Target, Gp91 from Clostridium: MSKIHELKILPQYFSDVVSGKKIFELRKNDREFEVGDTLVLKEYLQEISDRYKTTLHAQYTGQEVKKEISYILDGGKYGLQEGYVILALGEYKVKSKPPFRVICIDDDCCGELVEGRRYIVTKEIDDRYVLLGLSEGEYPTCYFERI

Starting design, an 88-residue minibinder: GFEEDFEEMIKFAKELMDERLFNYPEYRELLREMFREVMANVDPSASNLNLHLSISSILMKKFGATPENARLLAKAMIAFIKEQRAKQ

Predicted starting complex, target first:
């Protein structure tokens, strides 16, 4: 039974995880992590304040990335402190292959698109979609949501 | 210069995103590096679609921006680029 763990992550580490530079998380073992579990890493901004007033409150940015735990090194050996774990970050593998349907969430990139309209993706190349019946070739995936 | 351009781009970003986020130094520094990379590598005279494609790709692939963040920041940076073209 695969579990979902939500974890806070600072912006610089969030970016490194999404880009693939950071392939692990070092965490206090305060829950039952298991290989095959999903980590939801939520980008989090720390409070900015002095000792007696808060200028900016801690908050989530609204951005997150999902990873699968592919390996766990338990603490108490190899110099890793007891009570901590290193979690290896594997790809989160839930993706349909073309053809699949998407909805346009923003049509600012191209006049052929209509926000709210559904399209069929016939090919996915990196961060680009080829859409059935459109003439411009490739479209940025971030302007759509999978249905 | 660069800092003036960055602050102008941030004005566009504030119209699209929660403006409180731009007061956090960590976030501003990341955005500054994103903007620097985009302005160094993207052709400001490219078509609208190509601007969206190239900028969103840099943000997602090089900086690990999420799709939503990459889309919104790309829109802000393109608004800045278009404003600069209109002033020339």

The site on Gp91 is made mostly of loops. In the starting design, binder helices 3 and 4 meet a patch where the target's acidic D106, D108, D126 and D127 lie among its C109, Y139, P140, C142 and Y143. A binder loop carrying L21 and Y24 meets a second patch, around target L45, I48, L56 and Q59. Nothing here is measured: all structures and binding effects are computational predictions.

Swapping in R71M is predicted to leave the design a weaker binder of Gp91. R71, on binder helix 4, forms a salt bridge with target D106 and lies against target C142 and Y143. Methionine keeps a long side chain but has no charge to pair with the aspartate, which may account for the loss. The mutant cannot be placed reliably on the target, and the starting design remains the running best.

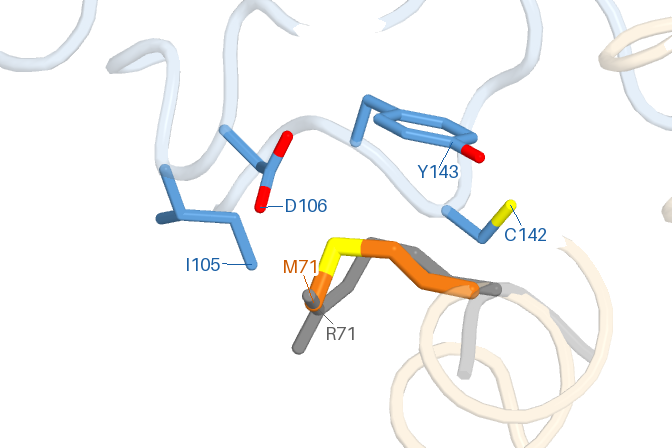
R71M beside target I105, D106, C142 and Y143, with the old side chain gray, the new one orange and target residues blue. Here and below, any dashes link polar atoms that lie close in one sampled model; only those that persist from model to model count as bonds in the text.

The sequence containing L30R is predicted to bind more tightly. The leucine, on binder helix 2, has no consistent contact with the target. Arginine reaches it, making a salt bridge with target E43 and hydrogen bonds to target S15 and the backbone of P11. Binder Y24 also gains contact with target Q59. A long, positive side chain seems to put an idle position to use, and L30R joins the running best.

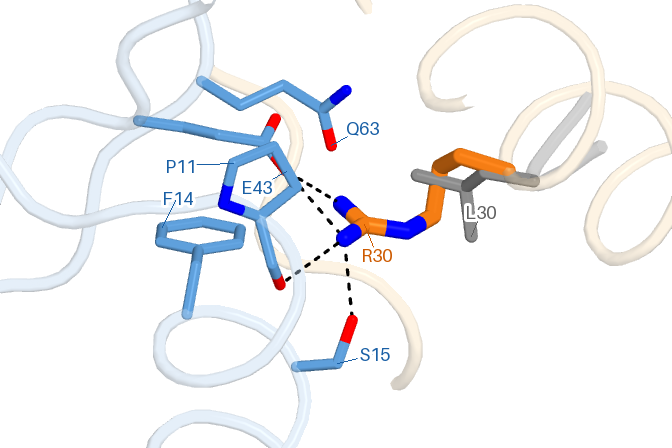
L30R with target P11, F14, S15, E43 and Q63.

There is reason to expect that S57F/K61G makes binding much weaker. On binder helix 3, S57 hydrogen-bonds to target D127 and K61 pairs with target D126. Phenylalanine and glycine can supply neither interaction, and glycine may also loosen the helix. No dependable bound structure emerges, and the two effects cannot be separated. Neither substitution is kept.

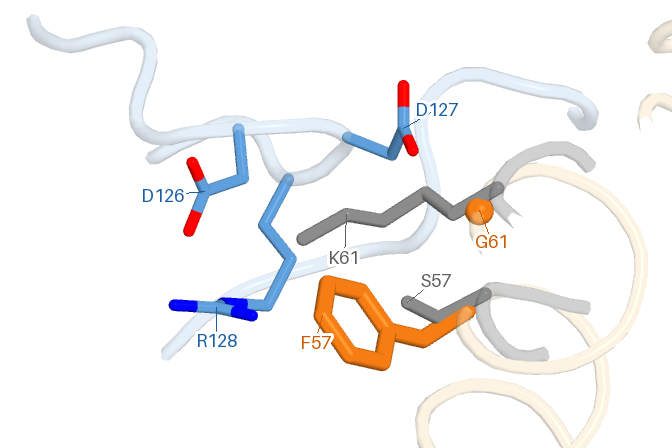
S57F/K61G with target D126, D127 and R128.

Here Y24M/L53E sharply lowers predicted binding. Binder Y24 rests against target L45 and L56 and hydrogen-bonds to target Q59 and the target's H57 backbone. Binder L53, on helix 3, fits against target R128, E138, Y139 and P140. The mutant's placement is uncertain, but losing the aromatic ring and putting a negative charge near target E138 are both plausible costs. The running best is unchanged.

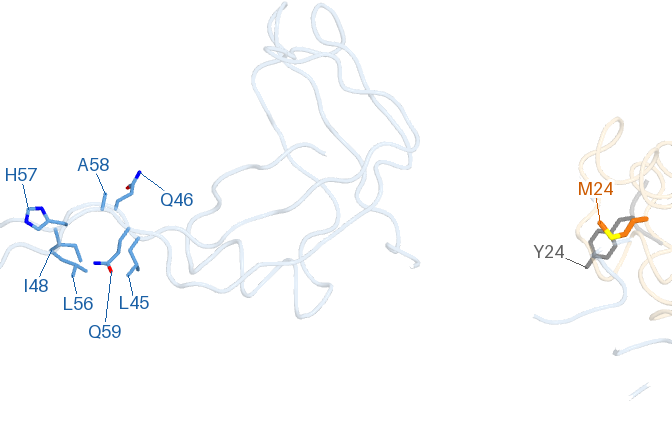
Y24M with target L45, I48, L56, H57 and Q59.

Swapping in L53P is expected to leave a far weaker binder, with no well-defined position on the target. Proline lacks the reach that lets leucine cover target Y139 and P140, and it breaks backbone hydrogen bonding within a helix. The loss could therefore come from poorer packing, a distorted binder helix 3, or both. L53 stays.

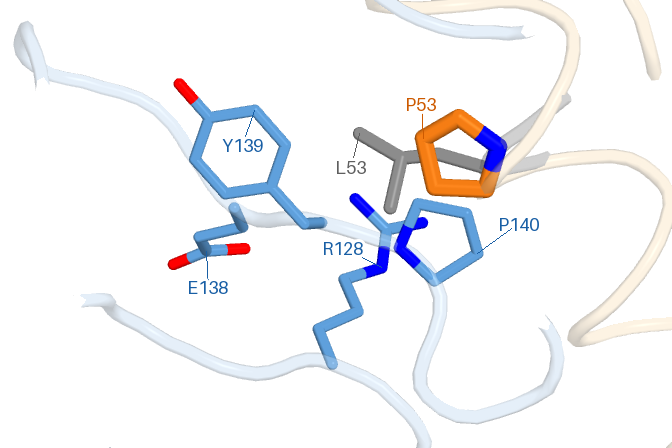
L53P with target R128, E138, Y139 and P140.

The sequence containing G64H is computed to bind more tightly. In the binder loop after helix 3, G64 makes a backbone-to-backbone hydrogen bond with target E64. Histidine adds a ring that rests on target V18, in a helix. Binder Y24 loses its contacts with target Q59, and binder T66 its packing against target G62, but covering the nonpolar valine appears to be worth more. G64H is carried forward.

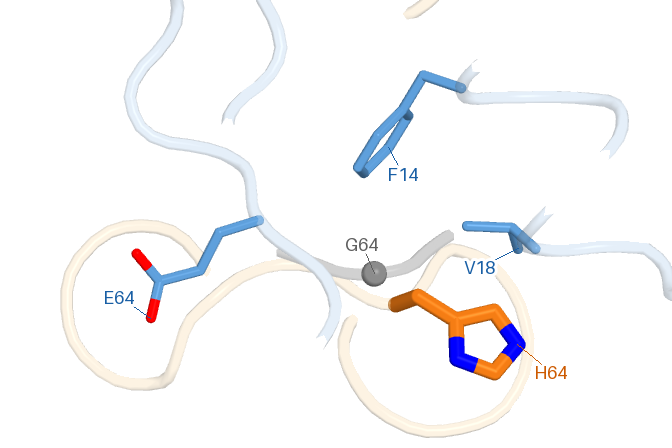
G64H with target F14, V18 and E64.

There is reason to expect that N48K/L53F makes binding far weaker. Binder N48, on helix 3, hydrogen-bonds to the backbone of target D108 and C109, an arrangement that probably suits a short amide better than a long lysine. Phenylalanine keeps binder position 53 hydrophobic but may fit poorly against target Y139 and P140. Without a trustworthy model of the complex, either could be responsible, and both are dropped.

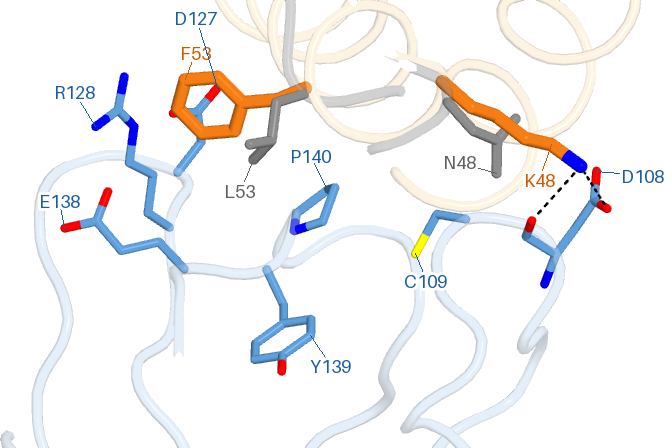
N48K/L53F with target D108, C109, R128, E138, Y139 and P140.

Here M60R/T66N raises predicted binding. On binder helix 3, M60 lies against target D127 and C142, whereas arginine only grazes these and T141. In the following binder loop, N66 keeps threonine's hydrogen bond to the backbone of target G62 and adds a backbone-to-backbone one. Binder R30 and the backbone of binder F63 gain hydrogen bonds to target Q63, though R30 loses target S15. A better-anchored loop and more positive charge near target D127 could each help. Both substitutions enter the running best.

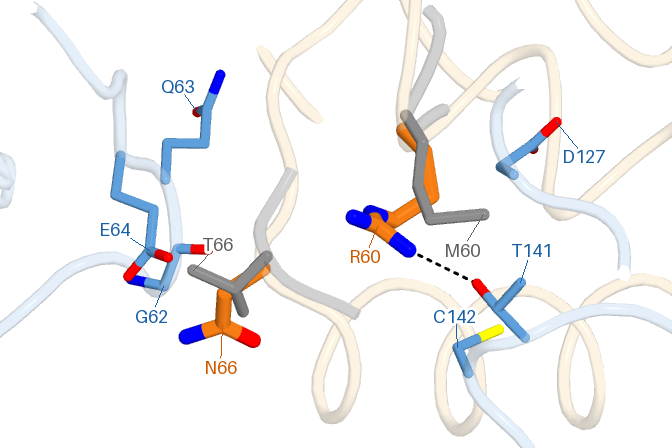
M60R/T66N with target G62, Q63, E64, D127, T141 and C142.

Swapping in Y27L/H52F/R71E/K75E is predicted to leave a much weaker binder. Binder Y27, on helix 2, contacts target T61, and binder H52, on helix 3, hydrogen-bonds to target Y143, which a phenylalanine ring cannot do. On binder helix 4, R71 pairs with target D106, and K75 with target D106 and D108. Glutamates there would be expected to repel the aspartates. The mutant has no reliable bound arrangement, no single substitution can be blamed, and none is kept.

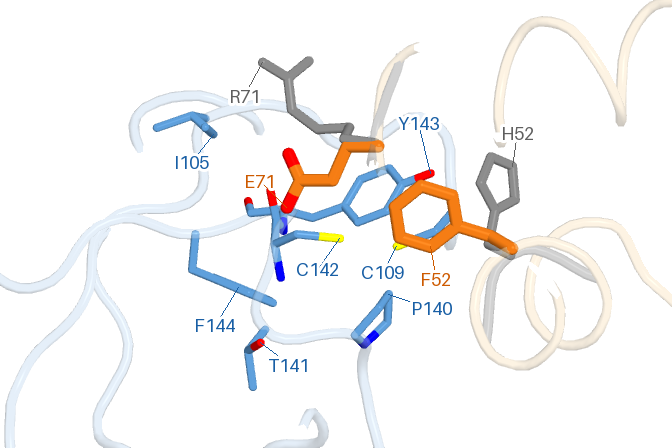
R71E and H52F laid onto the earlier design's pose, with target I105, C109, P140, C142 and Y143.

The sequence containing R20Q/M34Q/N50D/S57H is modelled as binding more tightly. The clearest change is on binder helix 3, where S57 by now only brushes target D127 and R128, while histidine both lies against D127 and hydrogen-bonds to it. Binder positions 20 (loop) and 34 (helix 2) remain marginal contacts, and 50 (helix 3) still has no lasting one. Binder R30 loses its bond to target Q63, and binder K75 its salt bridge to target D108. The histidine is a plausible contributor but is not tested alone. All four are carried forward.

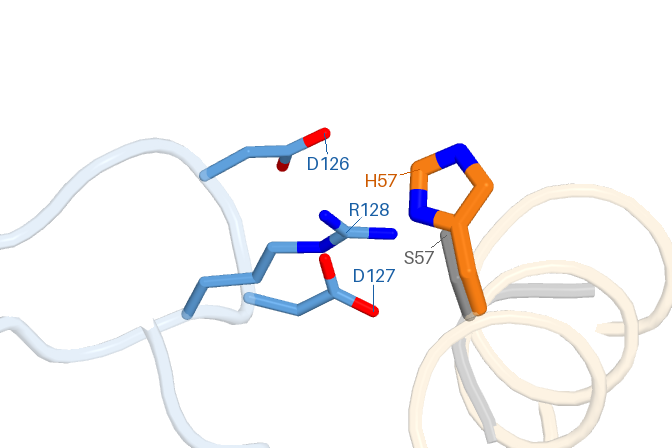
S57H with target D126, D127 and R128.

There is reason to expect that S56G makes binding stronger. The serine, on binder helix 3, skims target D127, P140 and C142, and glycine skims only D127, so local contacts do not explain the gain. Removing the side chain may let the binder settle differently. Binder Q20, L21 and R30 gain contacts with target Q59, T61 and Q63 respectively, while binder Y24 loses its hydrogen bonds to the target backbone. S56G joins the running best.

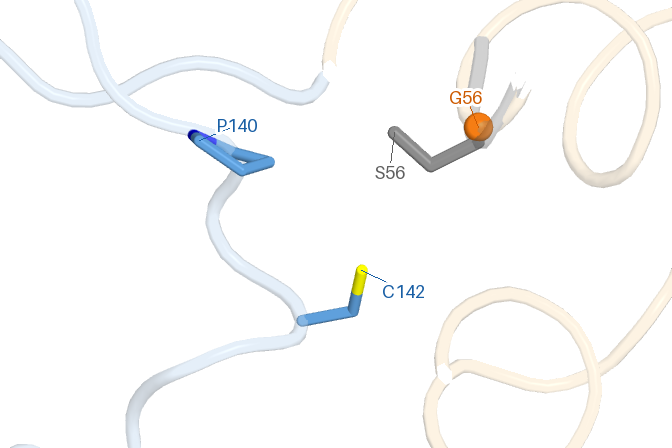
S56G with target P140 and C142.

Here A74W greatly lowers computed binding. A74, on binder helix 4, is only just in contact with target Y143. Such a light contact need not mean spare room: tryptophan may crowd the target or the binder's own helices. The mutant cannot be positioned well enough to tell which, and the alanine stays.

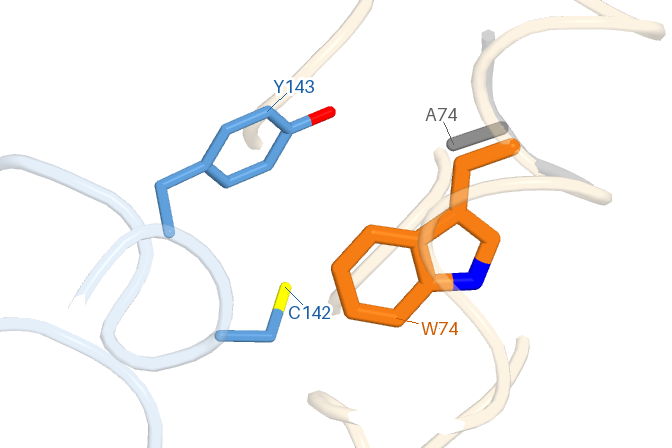
A74W laid onto the earlier design's pose, with target C142 and Y143.

Swapping in L21A/G56T is expected to leave a weaker binder. The binder's loop residue L21 lies against target Q59 and T61, whereas alanine hardly reaches Q59, and binder Q20 loses its hydrogen bond there too. Threonine at binder position 56 gains contact with target C142. That contact may be too little compensation, or the added bulk may itself be a cost, as the S56G result would suggest. The running best keeps L21 and G56.

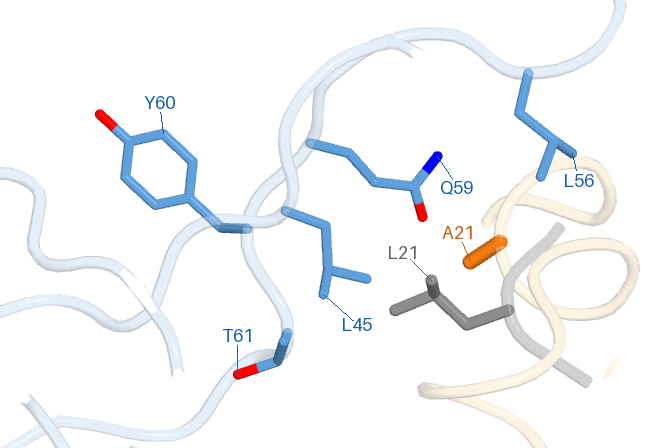
L21A with target L45, L56, Q59, Y60 and T61.

The sequence containing Y24H/R30F is predicted to bind far more loosely. Binder Y24 now covers target I48 and L56, nonpolar side chains that a smaller, more polar histidine may suit less well. Phenylalanine cannot replace binder R30's salt bridge to target E43 or its hydrogen bond to target Q63. The modelled complex is too uncertain to show new contacts, and the pair is discarded.

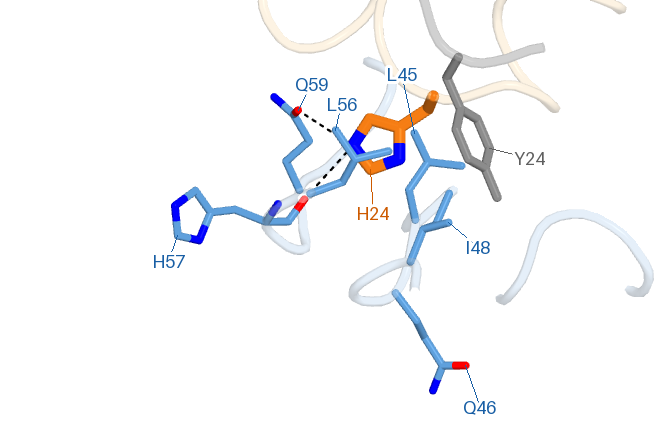
Y24H with target L45, I48, L56, H57 and Q59.

There is reason to expect that R60M makes binding much weaker. In the running best, binder R60 lies against target D127 and hydrogen-bonds to target T141. Restoring methionine gives contact with target D127 and C142 but removes the charge and that bond, and contacts elsewhere are both gained and lost. This mutant isolates position 60 and suggests that, in this background, a positive hydrogen-bond donor suits the acidic surroundings better than a nonpolar chain. R60 stays.

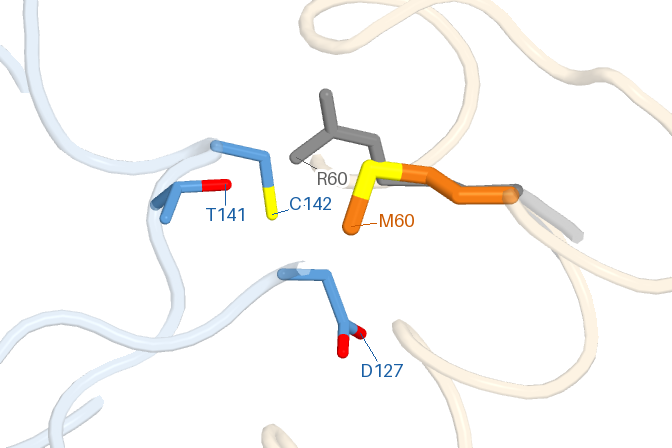
R60M with target D127, T141 and C142.

Here F63R steeply lowers predicted binding. F63, at the end of binder helix 3, makes only glancing contact with target Q63. Arginine is modelled against different target residues, with a hydrogen bond to N29, contact with I72 and a salt bridge to D74. Meanwhile binder Q20, Y24 and R30 lose contacts with target Q59, I48 and Q63 respectively. The new interactions may come at the price of a poorer overall fit, or the phenylalanine may support the binder's fold. F63 is retained.

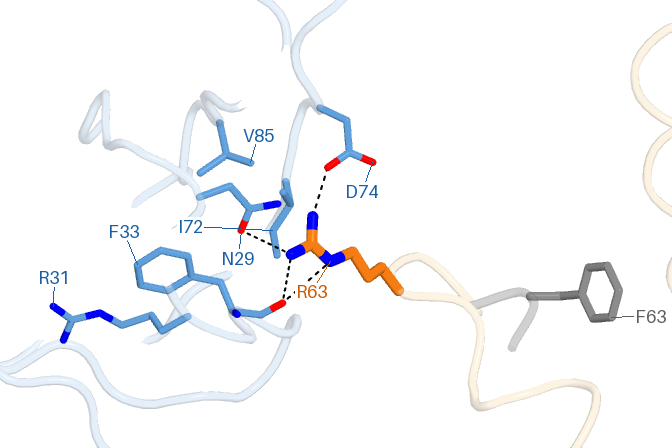
F63R, with the old binder laid onto the new pose, near target N29, R31, F33, I72, D74 and V85.

Swapping in K61Y/R71H is predicted to leave a far weaker binder. Both new residues still meet the target: binder Y61 hydrogen-bonds to the backbone of target D126 and D127, and binder H71 hydrogen-bonds to target D106 while resting on target I105, C142 and Y143. The salt bridges to target D126 and D106 are gone, however. Together with R71M, this suggests that neutral contacts are a poor replacement for positive charge here. Neither substitution is kept.

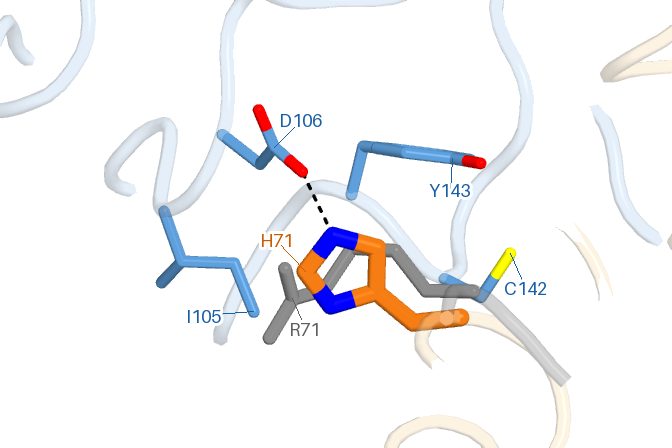
R71H with target I105, D106, C142 and Y143.

The sequence containing L21W/H52E is computed to bind much more loosely, and no convincing complex results. Binder H52 sits against target D108, C109 and Y143 and hydrogen-bonds to the tyrosine. Glutamate would remove the ring and bring a like charge close to target D108. Tryptophan may also be too large for binder L21's place against target Q59 and T61. Their shares of the loss are unknown, and both are dropped.

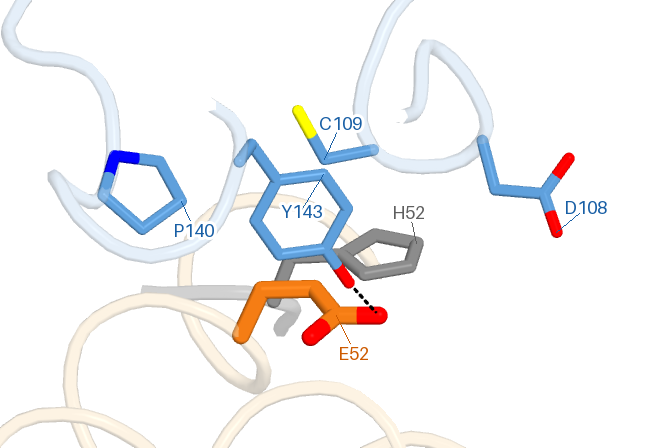
H52E with target D108, C109, P140 and Y143.

The best design overall carries R20Q/L30R/M34Q/N50D/S56G/S57H/M60R/G64H/T66N. It is predicted to bind far better than the starting design, and its interface is modelled with confidence.

Final sequence: GFEEDFEEMIKFAKELMDEQLFNYPEYRERLREQFREVMANVDPSASNLDLHLSIGHILRKKFHANPENARLLAKAMIAFIKEQRAKQ

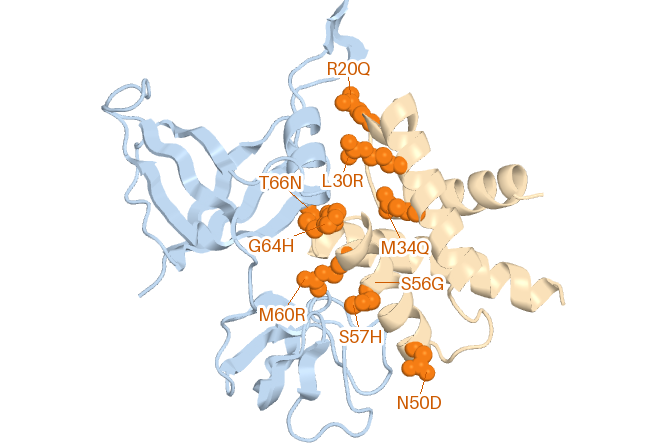
The whole final complex, with the target pale blue, the binder pale orange and side chains that differ from the start as orange spheres.

The predictions favor a binder that meets Gp91's acidic residues with long, positive side chains: binder R30 at target E43, R60 at target D127, K61 at target D126, and R71 and K75 at target D106. Along binder helix 3, the favored design has an amide at 48 to bond with the target backbone, leucines at 49 and 53 to cover the surface around target Y139, and histidines at 52 and 57 to pack and hydrogen-bond at target Y143 and D127. Small residues are preferred at binder positions 56 and 74.

Around that center, the predictions favor keeping hydrophobic or aromatic side chains at binder 21, 24 and 27, facing target L45, I48, L56 and T61, and retaining phenylalanine at binder 63. In the adjoining binder loop, H64 supplies a ring against target F14 and V18, and N66 bonds to the backbone of target G62. Several of these preferences rest on combined substitutions or modelled contacts alone, and are less certain than those tested singly.

The predictions argue against removing the binder's positive charges at the interface, placing glutamate opposite the target's acids, putting proline at binder 53, and adding a bulky ring at binder 74. New contacts alone are a poor guide, particularly when they replace a salt bridge or disturb the fit elsewhere.